The starting design was a 78-residue, three-helix minibinder set against a Knr4/Smi1-like domain-containing protein from Chitinophagaceae. All structures and outcomes here were computed, and none came from a binding measurement.

Target sequence: MKSEITFPEDLTDFLYWVKETTEEYWSKVPHDKSIHGAKWLPLTDQQIDELELRYSIKFGIEHRAFLRILHTIDKHYYDEEPVSEEEPPVEDEEKYEESEEERKEREFWIPPYRPSFFYNWITEKEWIESRLAWIDDFYTSSILGINRSWLHSWGPRPESDEEKVRIFREWYHKAPRLLPITAHTFLMDDAGHGLRPVMSVHGFDTIIMAWSLRHFLIREFATELGLTDIYYDEDDPEGYLDLVKGIPELDALQTIRLDDADIPYWKEVLTYYNHPDQNCWQGFWVPASKPKL

Starting design: MNFELFTDEDKEKLLKELQINLKWIASILPGTKGPVKKGRVVFSFYKRIERVLESGIYENEEMQEIFDEFESILKANR

Modelled complex:
């Protein structure tokens, strides 16, 4: 019988295990230049305290430990396509005396600077500020926009835009905090509560990415941690990599049901599109010309 | 989606909303794995929508193709 695969139970021991195992793996992949030899860049407690003051935020216990032990790496995960001299300009490149406005537009979509995958809280201030404002800005856009997004718990949707925003912000300020960790992915912090999931936020299309920071890191670094296997299906007969099965801790996660989970405030958003008349795309797609009788 | 029930004004509003969502998606791409390839795809699609809006011609088959492509991009970046 195979030994049962387990992970360090203590938060600090777990994070150091991730650090050491990922760095060891990365030291042995010379063919992957984007990650070979990468090292984590942990923060000091003083640096974390300064960030909390600078941004008027409080990192939860797990997030603070993550920043202190991991934070980000000294390399970037970019899949840069090599520029080849054998890829000559297409016909459109004969027009590549770009205006300033054309260049600014292109650089919005493909900026010359790219942030780290795990945001560098020291060097990437503008990206951090953007992500700290993300939920307020995006939810405001959703409730005021044509989707007319509105939670049942907020009561009747008012006519005044100012009142819509006030109701949302009152709710949001009471909700468990979500602070950015990658891209548009946020770690919930609410010490003393049940689950603290990692959530992806695209307006009211908000989903669970992982049930905890621990499980998010296991999934994100499954390859480096030696936790992948090759699977086959009709869509990929040559095989694909995914998490190994039969690890008791990971198998237990598959039994968690959102309806039973203790996720105050955010559960209503997480289940929003389960109700047909609250589907923002479905509500928008009903044309104004349809008879109301 | 049944675009037969949509006015041209409804279609225009939808396309503008899709462009807003593409800008939200684009603003996170630089911090993801594979940002250049993803950025090119999203930008090309944004420009396709822009060309339809500029033409003012909202054929139902093209509207359905655009909506399907948008849903694919959204799922890939959730």
């Amino acid at each position: 019988m195979k030994s049962e695969i387990t992970f360090p139970e203590d938060l600090t021991d777990f994070l150091y295990w991730v650090k050491e195992t990922t760095e060891e793996y990365w030291s042995k992949v010379p063919h992957d230049k984007s990650i070979h030899g990468a090292k984590w860049l942990p923060l000091t407690d003083q640096q974390i305290d300064e960030l909390e003051l600078r941004y008027s935020i409080k990192f939860g216990i797990e997030h603070r430990a993550f920043l202190r032990i991991l934070h980000t790496i000294d390399k970037h995960y970019y899949d840069e396509e090599p520029v080849s001299e054998e890829e000559p300009p297409v016909e459109d490149e004969e027009k590549y005396e770009e205006s300033e406005e054309e260049r600014k537009e292109r650089e919005f979509w493909i900026p010359p600077y790219r942030p780290s995958f795990f945001y560098n809280w020291i060097t990437e201030k503008e990206w951090i500020e953007s992500r700290l404002a993300w939920i307020d800005d995006f939810y405001t856009s959703s409730i005021l926009g044509i989707n007319r997004s509105w939670l049942h718990s907020w009561g009747p949707r008012p006519e005044s835009d100012e009142e819509k925003v006030r109701i949302f912000r009152e709710w949001y300020h009471k909700a468990p905090r979500l602070l950015p960790i990658t891209a548009h992915t946020f770690l919930m912090d609410d010490a003393g509560h049940g689950l603290r999931p990692v959530m992806s936020v695209h307006g009211f299309d908000t989903i669970i990415m992982a049930w905890s920071l621990r499980h998010f890191l296991i999934r994100e670094f499954a390859t480096e941690l030696g936790l992948t296997d090759i699977y086959y299906d009709e869509d990929d007969p040559e095989g694909y990599l995914d998490l190994v099965k039969g690890i008791p801790e990971l198998d237990a996660l598959q039994t968690i049901r959102l309806d039973d989970a203790d996720i105050p405030y955010w559960k209503e958003v997480l289940t929003y599109y389960n109700h047909p008349d609250q589907n923002c795309w479905q509500g928008f797609w009903v044309p104004a010309s349809k008879p109301k009788l | 989606m049944n675009f037969e029930l949509f006015t041209d004004e409804d279609k225009e509003k939808l396309l503008k909303e899709l462009q807003i969502n593409l800008k939200w998606i684009a603003s996170i791409l630089p911090g993801t794995k594979g940002p250049v390839k993803k950025g090119r795809v999203v930008f090309s699609f944004y420009k396709r929508i822009e060309r339809v809006l500029e033409s003012g011609i909202y054929e139902n088959e093209e509207m359905q193709e655009i909506f399907d492509e948008f849903e694919s991009i959204l799922k890939a970046n959730r």

The binder's first helix lay across an aromatic surface that included target Trp134, Phe138 and Trp285, and the following loop reached target Pro115 and Trp127. The second helix leaned on target Trp109, the third met target His202, and the terminal Arg78 formed a salt bridge with target Asp205. Each round edited the best design so far, called the parent sequence.

## Round 1: G31W

Binder Gly31, in the loop after the first helix, only brushed target Pro115, Ser116 and Phe117. Tryptophan there was predicted to strengthen binding, and G31W was kept. Its rings settled against target Pro115, Tyr119, Trp127 and Ala183, probably covering nonpolar surface that glycine had left bare.

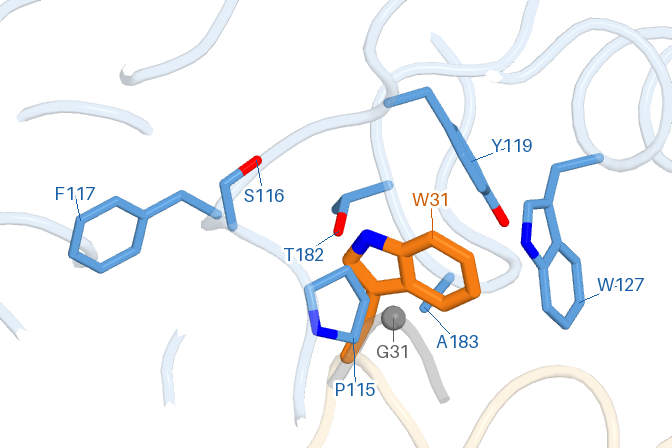
G31W near target Pro115, Tyr119, Trp127 and Ala183, with the old side chain gray, the new one orange and target residues blue. Throughout, dashed lines are the polar contacts of just the one model drawn; the discussion ignores those that don't recur across predictions.

## Round 2: K37R

Lys37, in the binder's second helix, had no lasting contact with the target. Predicted affinity fell sharply with arginine. The new side chain found no partner either, and the binder shifted, for reasons the contacts did not reveal.

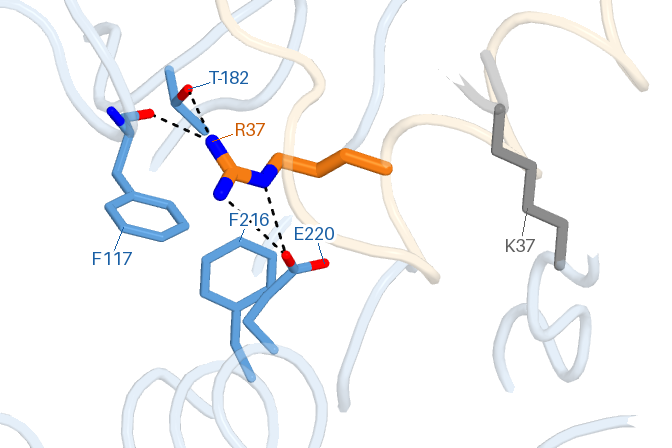
K37R, with the old binder overlaid on the new pose, near target Phe117, Thr182, Phe216 and Glu220.

## Round 3: N77L

Asn77, at the end of the binder's third helix, grazed target His184. Leucine left predicted affinity about level, and the parent sequence stayed. It touched the same histidine just as lightly, suggesting little opportunity to bury a greasier side chain.

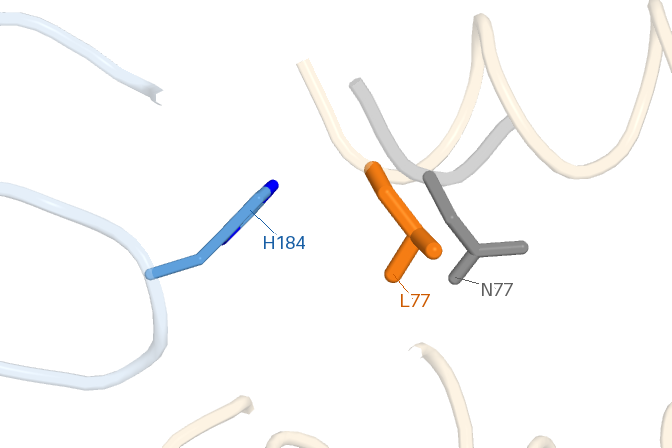
N77L beside target His184.

## Round 4: Y46F

This edit removed the hydroxyl from binder Tyr46, a second-helix residue resting on target Trp109. The variant was expected to be a much weaker binder. Phe46 made no stable contact, the pose moved, and binder Glu17 left target Ile146. The hydroxyl may have helped position the helix, though no hydrogen bond to the target accounted for that.

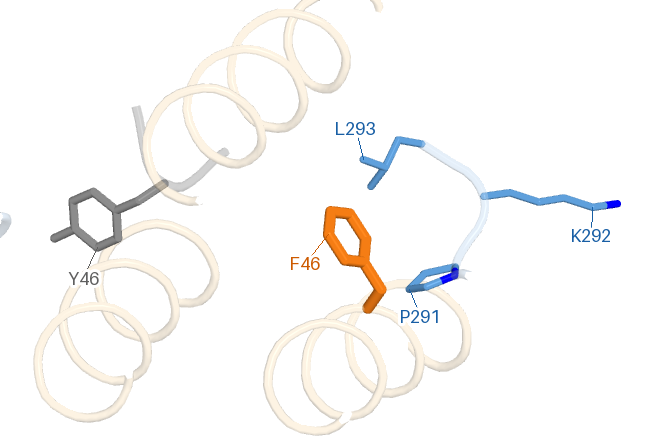
Y46F, with the old binder overlaid on the new pose, near target Pro291, Lys292 and Leu293.

## Round 5: Y46L

Leucine next replaced binder Tyr46, taking away the ring that met target Trp109. This was predicted to weaken binding greatly, and the binder could not be placed reliably. Together with Y46F, the result suggested that hydrophobicity alone was insufficient here.

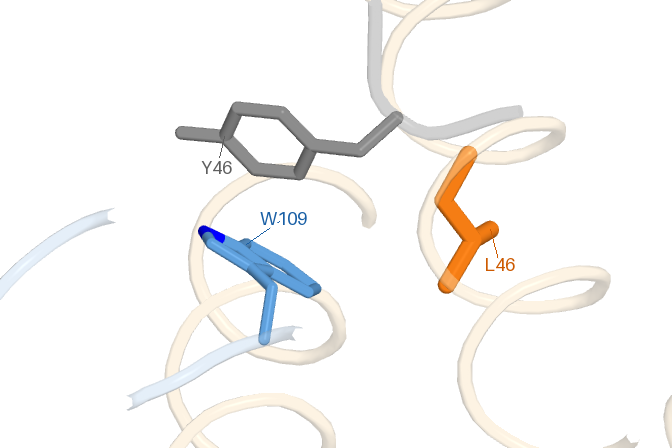
Y46L overlaid on the parent pose beside target Trp109.

## Round 6: L18K/L74I/R78M

Binder Leu18 touched target Phe284, and binder Leu74 touched target His202. The binder's Arg78 paired with target Asp205, lay against Ile207 and made backbone hydrogen bonds to His184 and Ser200. Predicted affinity dropped steeply with the combined edits, and no dependable pose emerged. Putting a charge beside an aromatic ring and removing a salt bridge were both plausible costs, but the effects could not be separated.

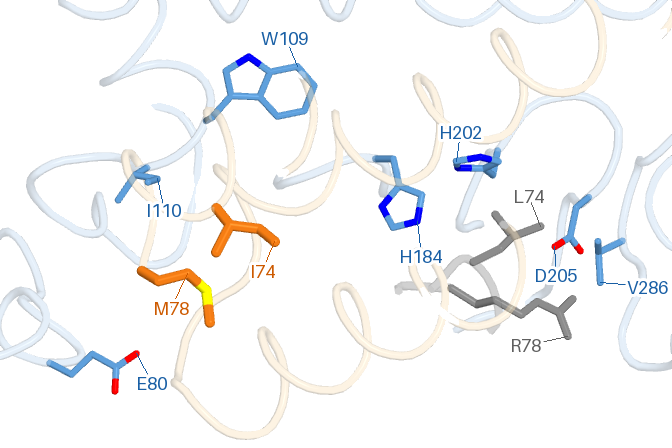
R78M and L74I overlaid on the parent pose, with target residues including His184, His202 and Asp205.

## Round 7: E71K

This edit reversed the charge of binder Glu71, a third-helix residue without a steady target partner. A far weaker binder was predicted. Lys71 also went unpartnered, while the pose shifted and binder Ala26 lost target Phe108. Local contacts offered no explanation.

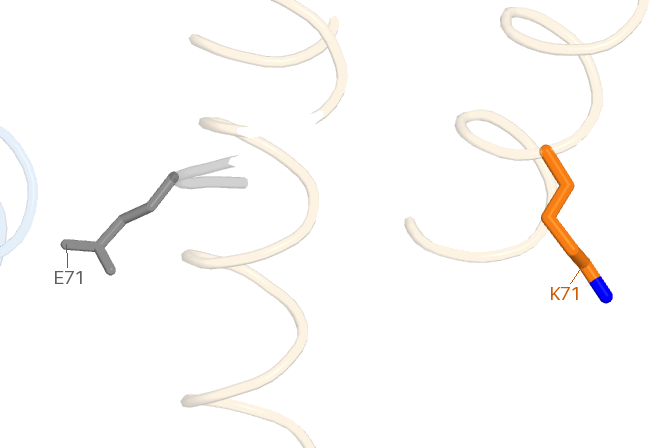
E71K, with the old binder overlaid on the new pose and no target residue close enough to draw.

## Round 8: F6I/E17S/K33D

In the binder's loops, Phe6 skimmed target Ile146 and Lys33 skimmed target Arg114. First-helix Glu17 lay against target Gly145, Ile146 and Phe284 and hydrogen-bonded to the Ile146 backbone. Together the edits were predicted to weaken binding severely, leaving the pose uncertain. Serine may have been too short to keep that hydrogen bond, although no edit was tested alone.

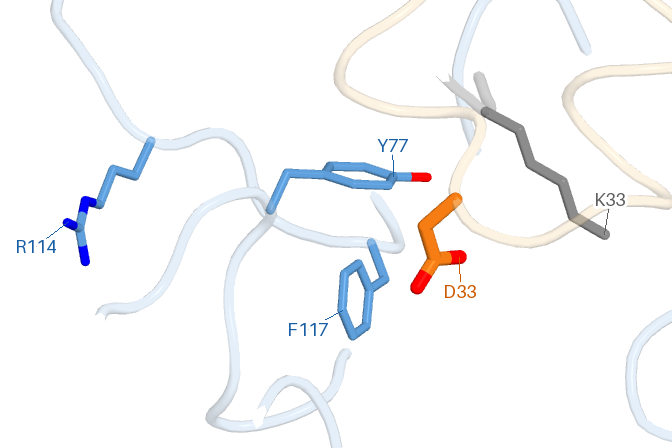
K33D near target Tyr77, Arg114 and Phe117.

## Round 9: L18V

Valine replaced Leu18, which reached from the binder's first helix to target Phe284. Predicted affinity decreased greatly, with no reliable placement of the binder. Shorter and branched close to the backbone, valine probably packed less well and suited the helix less.

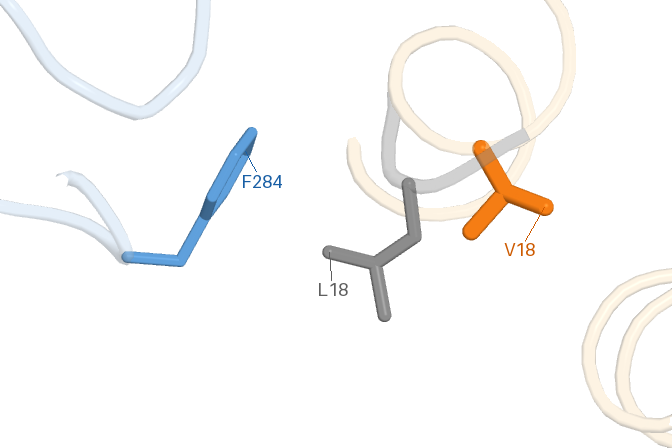
L18V overlaid on the parent pose beside target Phe284.

## Round 10: F43Y

Binder Phe43, in the second helix, sat against target Trp109. Adding a hydroxyl increased predicted affinity, so F43Y joined G31W in the parent sequence. Tyr43 kept the same partner and showed no new hydrogen bond at this stage, leaving the gain unexplained.

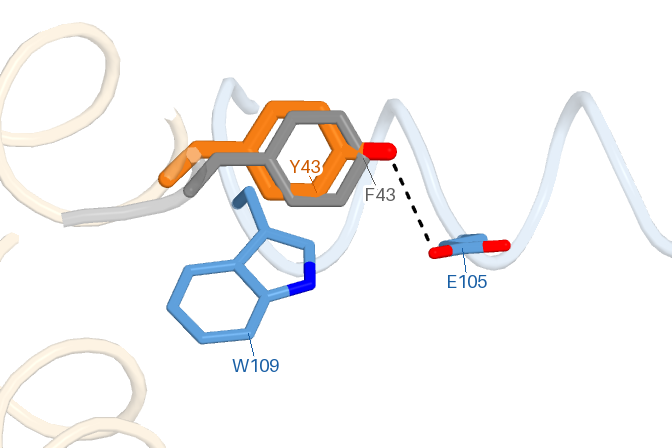
F43Y near target Glu105 and Trp109.

## Round 11: V42S

The neighboring binder residue, Val42, also leaned on target Trp109. The serine variant was expected to be a weaker binder. Ser42 lost that contact, probably because a small polar side chain offered the indole ring little packing surface.

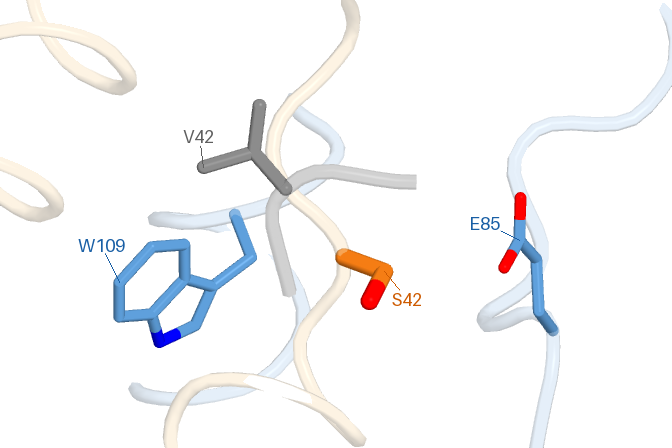
V42S near target Glu85 and Trp109.

## Round 12: D10E/W24R/W31G

In the binder's first helix, Asp10 touched target Pro287 and hydrogen-bonded to Ser289, while Trp24 met target Trp134, Phe138 and Ser141. Binder Trp31 filled the patch around target Tyr119 and Trp127. Changing all three caused a large decrease in predicted affinity.

Glu10 only grazed target Ile146, and Gly31 gave up the ring's packing. Arg24 retained the aromatic partners and hydrogen-bonded to target Ser141. Given round 1, losing Trp31 likely contributed, though its share was not isolated.

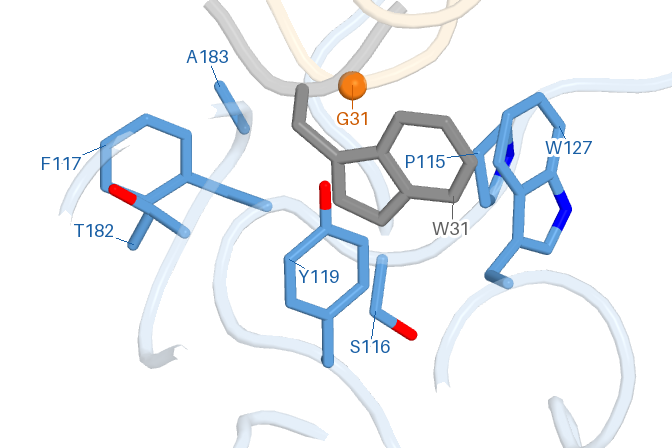
W31G near target Pro115, Tyr119, Trp127 and Ala183.

## Round 13: L18M

Binder Leu18 by now rested on target Trp285. With methionine, predicted affinity was essentially unchanged, and the edit was not kept. Met18 brushed target Phe284, which binder Leu14 also picked up. A long, flexible nonpolar chain apparently substituted where valine had not.

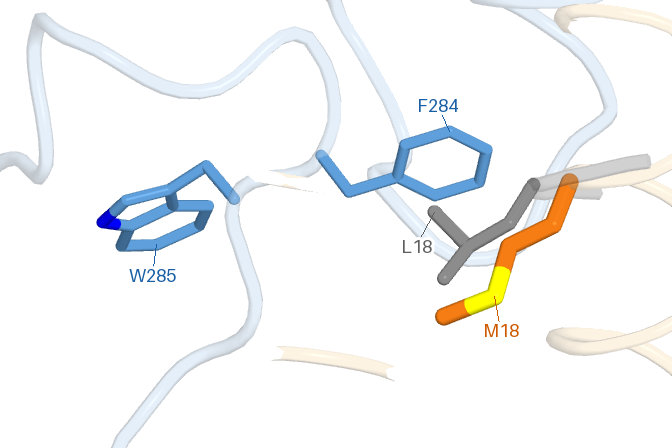
L18M near target Phe284 and Trp285.

## Round 14: S27Y

Ser27, late in the binder's first helix, touched target Phe108 and hydrogen-bonded to target Arg131 through both backbone and side chain. Tyrosine was predicted to weaken binding substantially. The pose shifted, and Tyr27 made only glancing contact with target Pro111. The ring was probably too bulky to preserve serine's close polar fit.

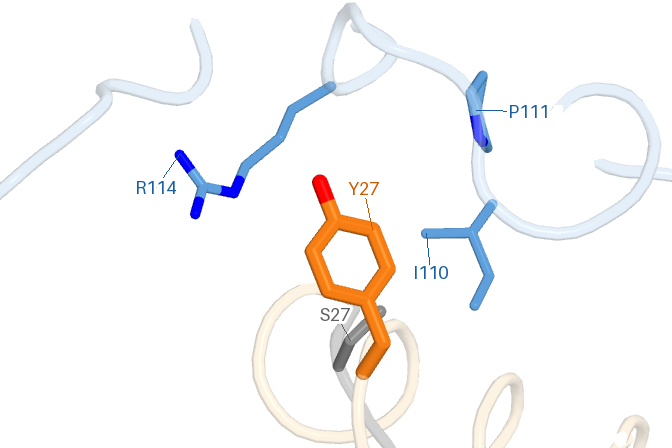
S27Y, with the old binder overlaid on the new pose, near target Ile110, Pro111 and Arg114.

## Round 15: E17K

Binder Glu17 lay along target Gly145 and Ile146, hydrogen-bonding to the latter's backbone. Predicted affinity plunged with lysine, and no trustworthy pose remained. A carboxylate can accept a hydrogen bond from a backbone amide, whereas charged lysine cannot, which may explain the loss.

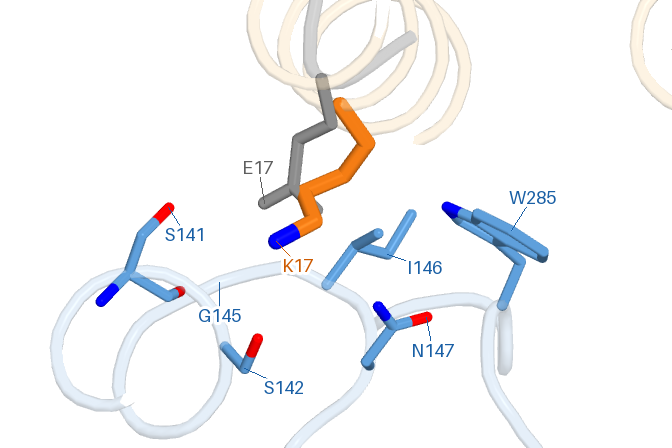
E17K overlaid on the parent pose near target Gly145, Ile146 and Trp285.

## Round 16: W31F

Binder Trp31 contacted target Pro115, Tyr119, Glu124, Trp127 and Ala183, with a backbone hydrogen bond to Thr182. Phenylalanine was expected to bind about equally well, and the parent sequence kept tryptophan. Phe31 lost target Glu124 and Thr182 but held the rest, suggesting that covering the nonpolar patch mattered most.

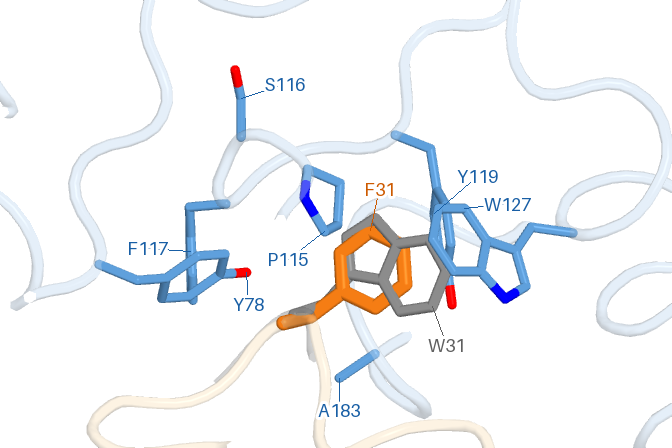
W31F near target Pro115, Tyr119, Trp127 and Ala183.

## Round 17: W24R/I28Y/P35Y

On the binder's first helix, Trp24 met target Trp134, Phe138 and Ser141, and Ile28 met target Trp134, Ala183 and His184. Second-helix Pro35 had no consistent partner. The combination was predicted to strengthen binding and was adopted.

Arg24 kept the aromatic contacts and hydrogen-bonded to target Ser141 and the Asp137 backbone. Tyr28 retained isoleucine's partners and added a hydrogen bond to target His202, while binder Asn21 lost its own. Tyr35 lay against target Glu80 and Trp109, with a backbone hydrogen bond to Glu80. Adding polar bonds while preserving packing probably helped, but no single edit could be credited.

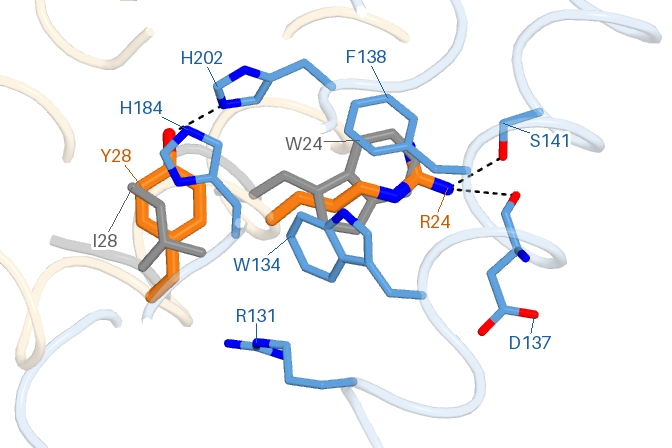
I28Y and W24R near target Trp134, Asp137, Phe138, Ser141, His184 and His202.

## What this target wants

The best design carried W24R/I28Y/G31W/P35Y/F43Y. It had a confidently modelled interface and was expected to be a much stronger binder than the start.

Final design: MNFELFTDEDKEKLLKELQINLKRIASYLPWTKGYVKKGRVVYSFYKRIERVLESGIYENEEMQEIFDEFESILKANR

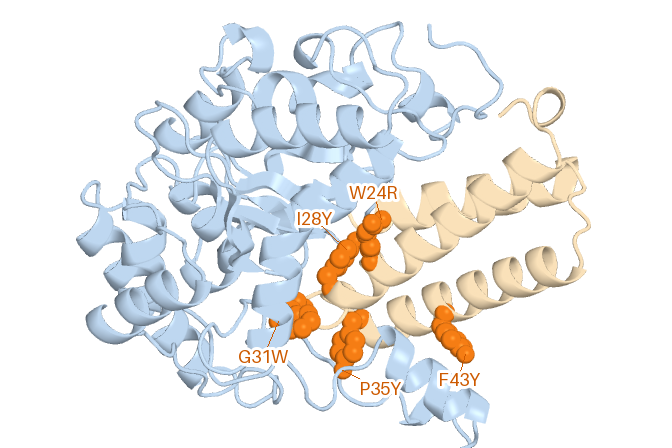
The final complex, with the target pale blue, the binder pale orange and side chains that differ from the start as orange spheres.

The predictions favored an aromatic ring, tryptophan or phenylalanine, at binder position 31 against target Tyr119 and Trp127. Along the first helix, they favored glutamate at 17 for the target Ile146 backbone, leucine or methionine at 18, and a small serine at 27 beside target Arg131. Binder Arg24, Tyr28 and Tyr35 were supported as a set.

On the second helix, the preference was for nonpolar valine at 42 and tyrosines at 43 and 46. These all rested on target Phe108 in the final model, where Tyr43 also hydrogen-bonded to target Glu101. Binder Arg78 kept its salt bridge to target Asp205, though it was never edited alone.

The predictions argued against lysine at binder position 17, valine at 18, a bulky ring at 27, glycine at 31, serine at 42, and phenylalanine or leucine at 46. They also disfavored K37R and E71K, so a position without steady target contacts was not necessarily free to change.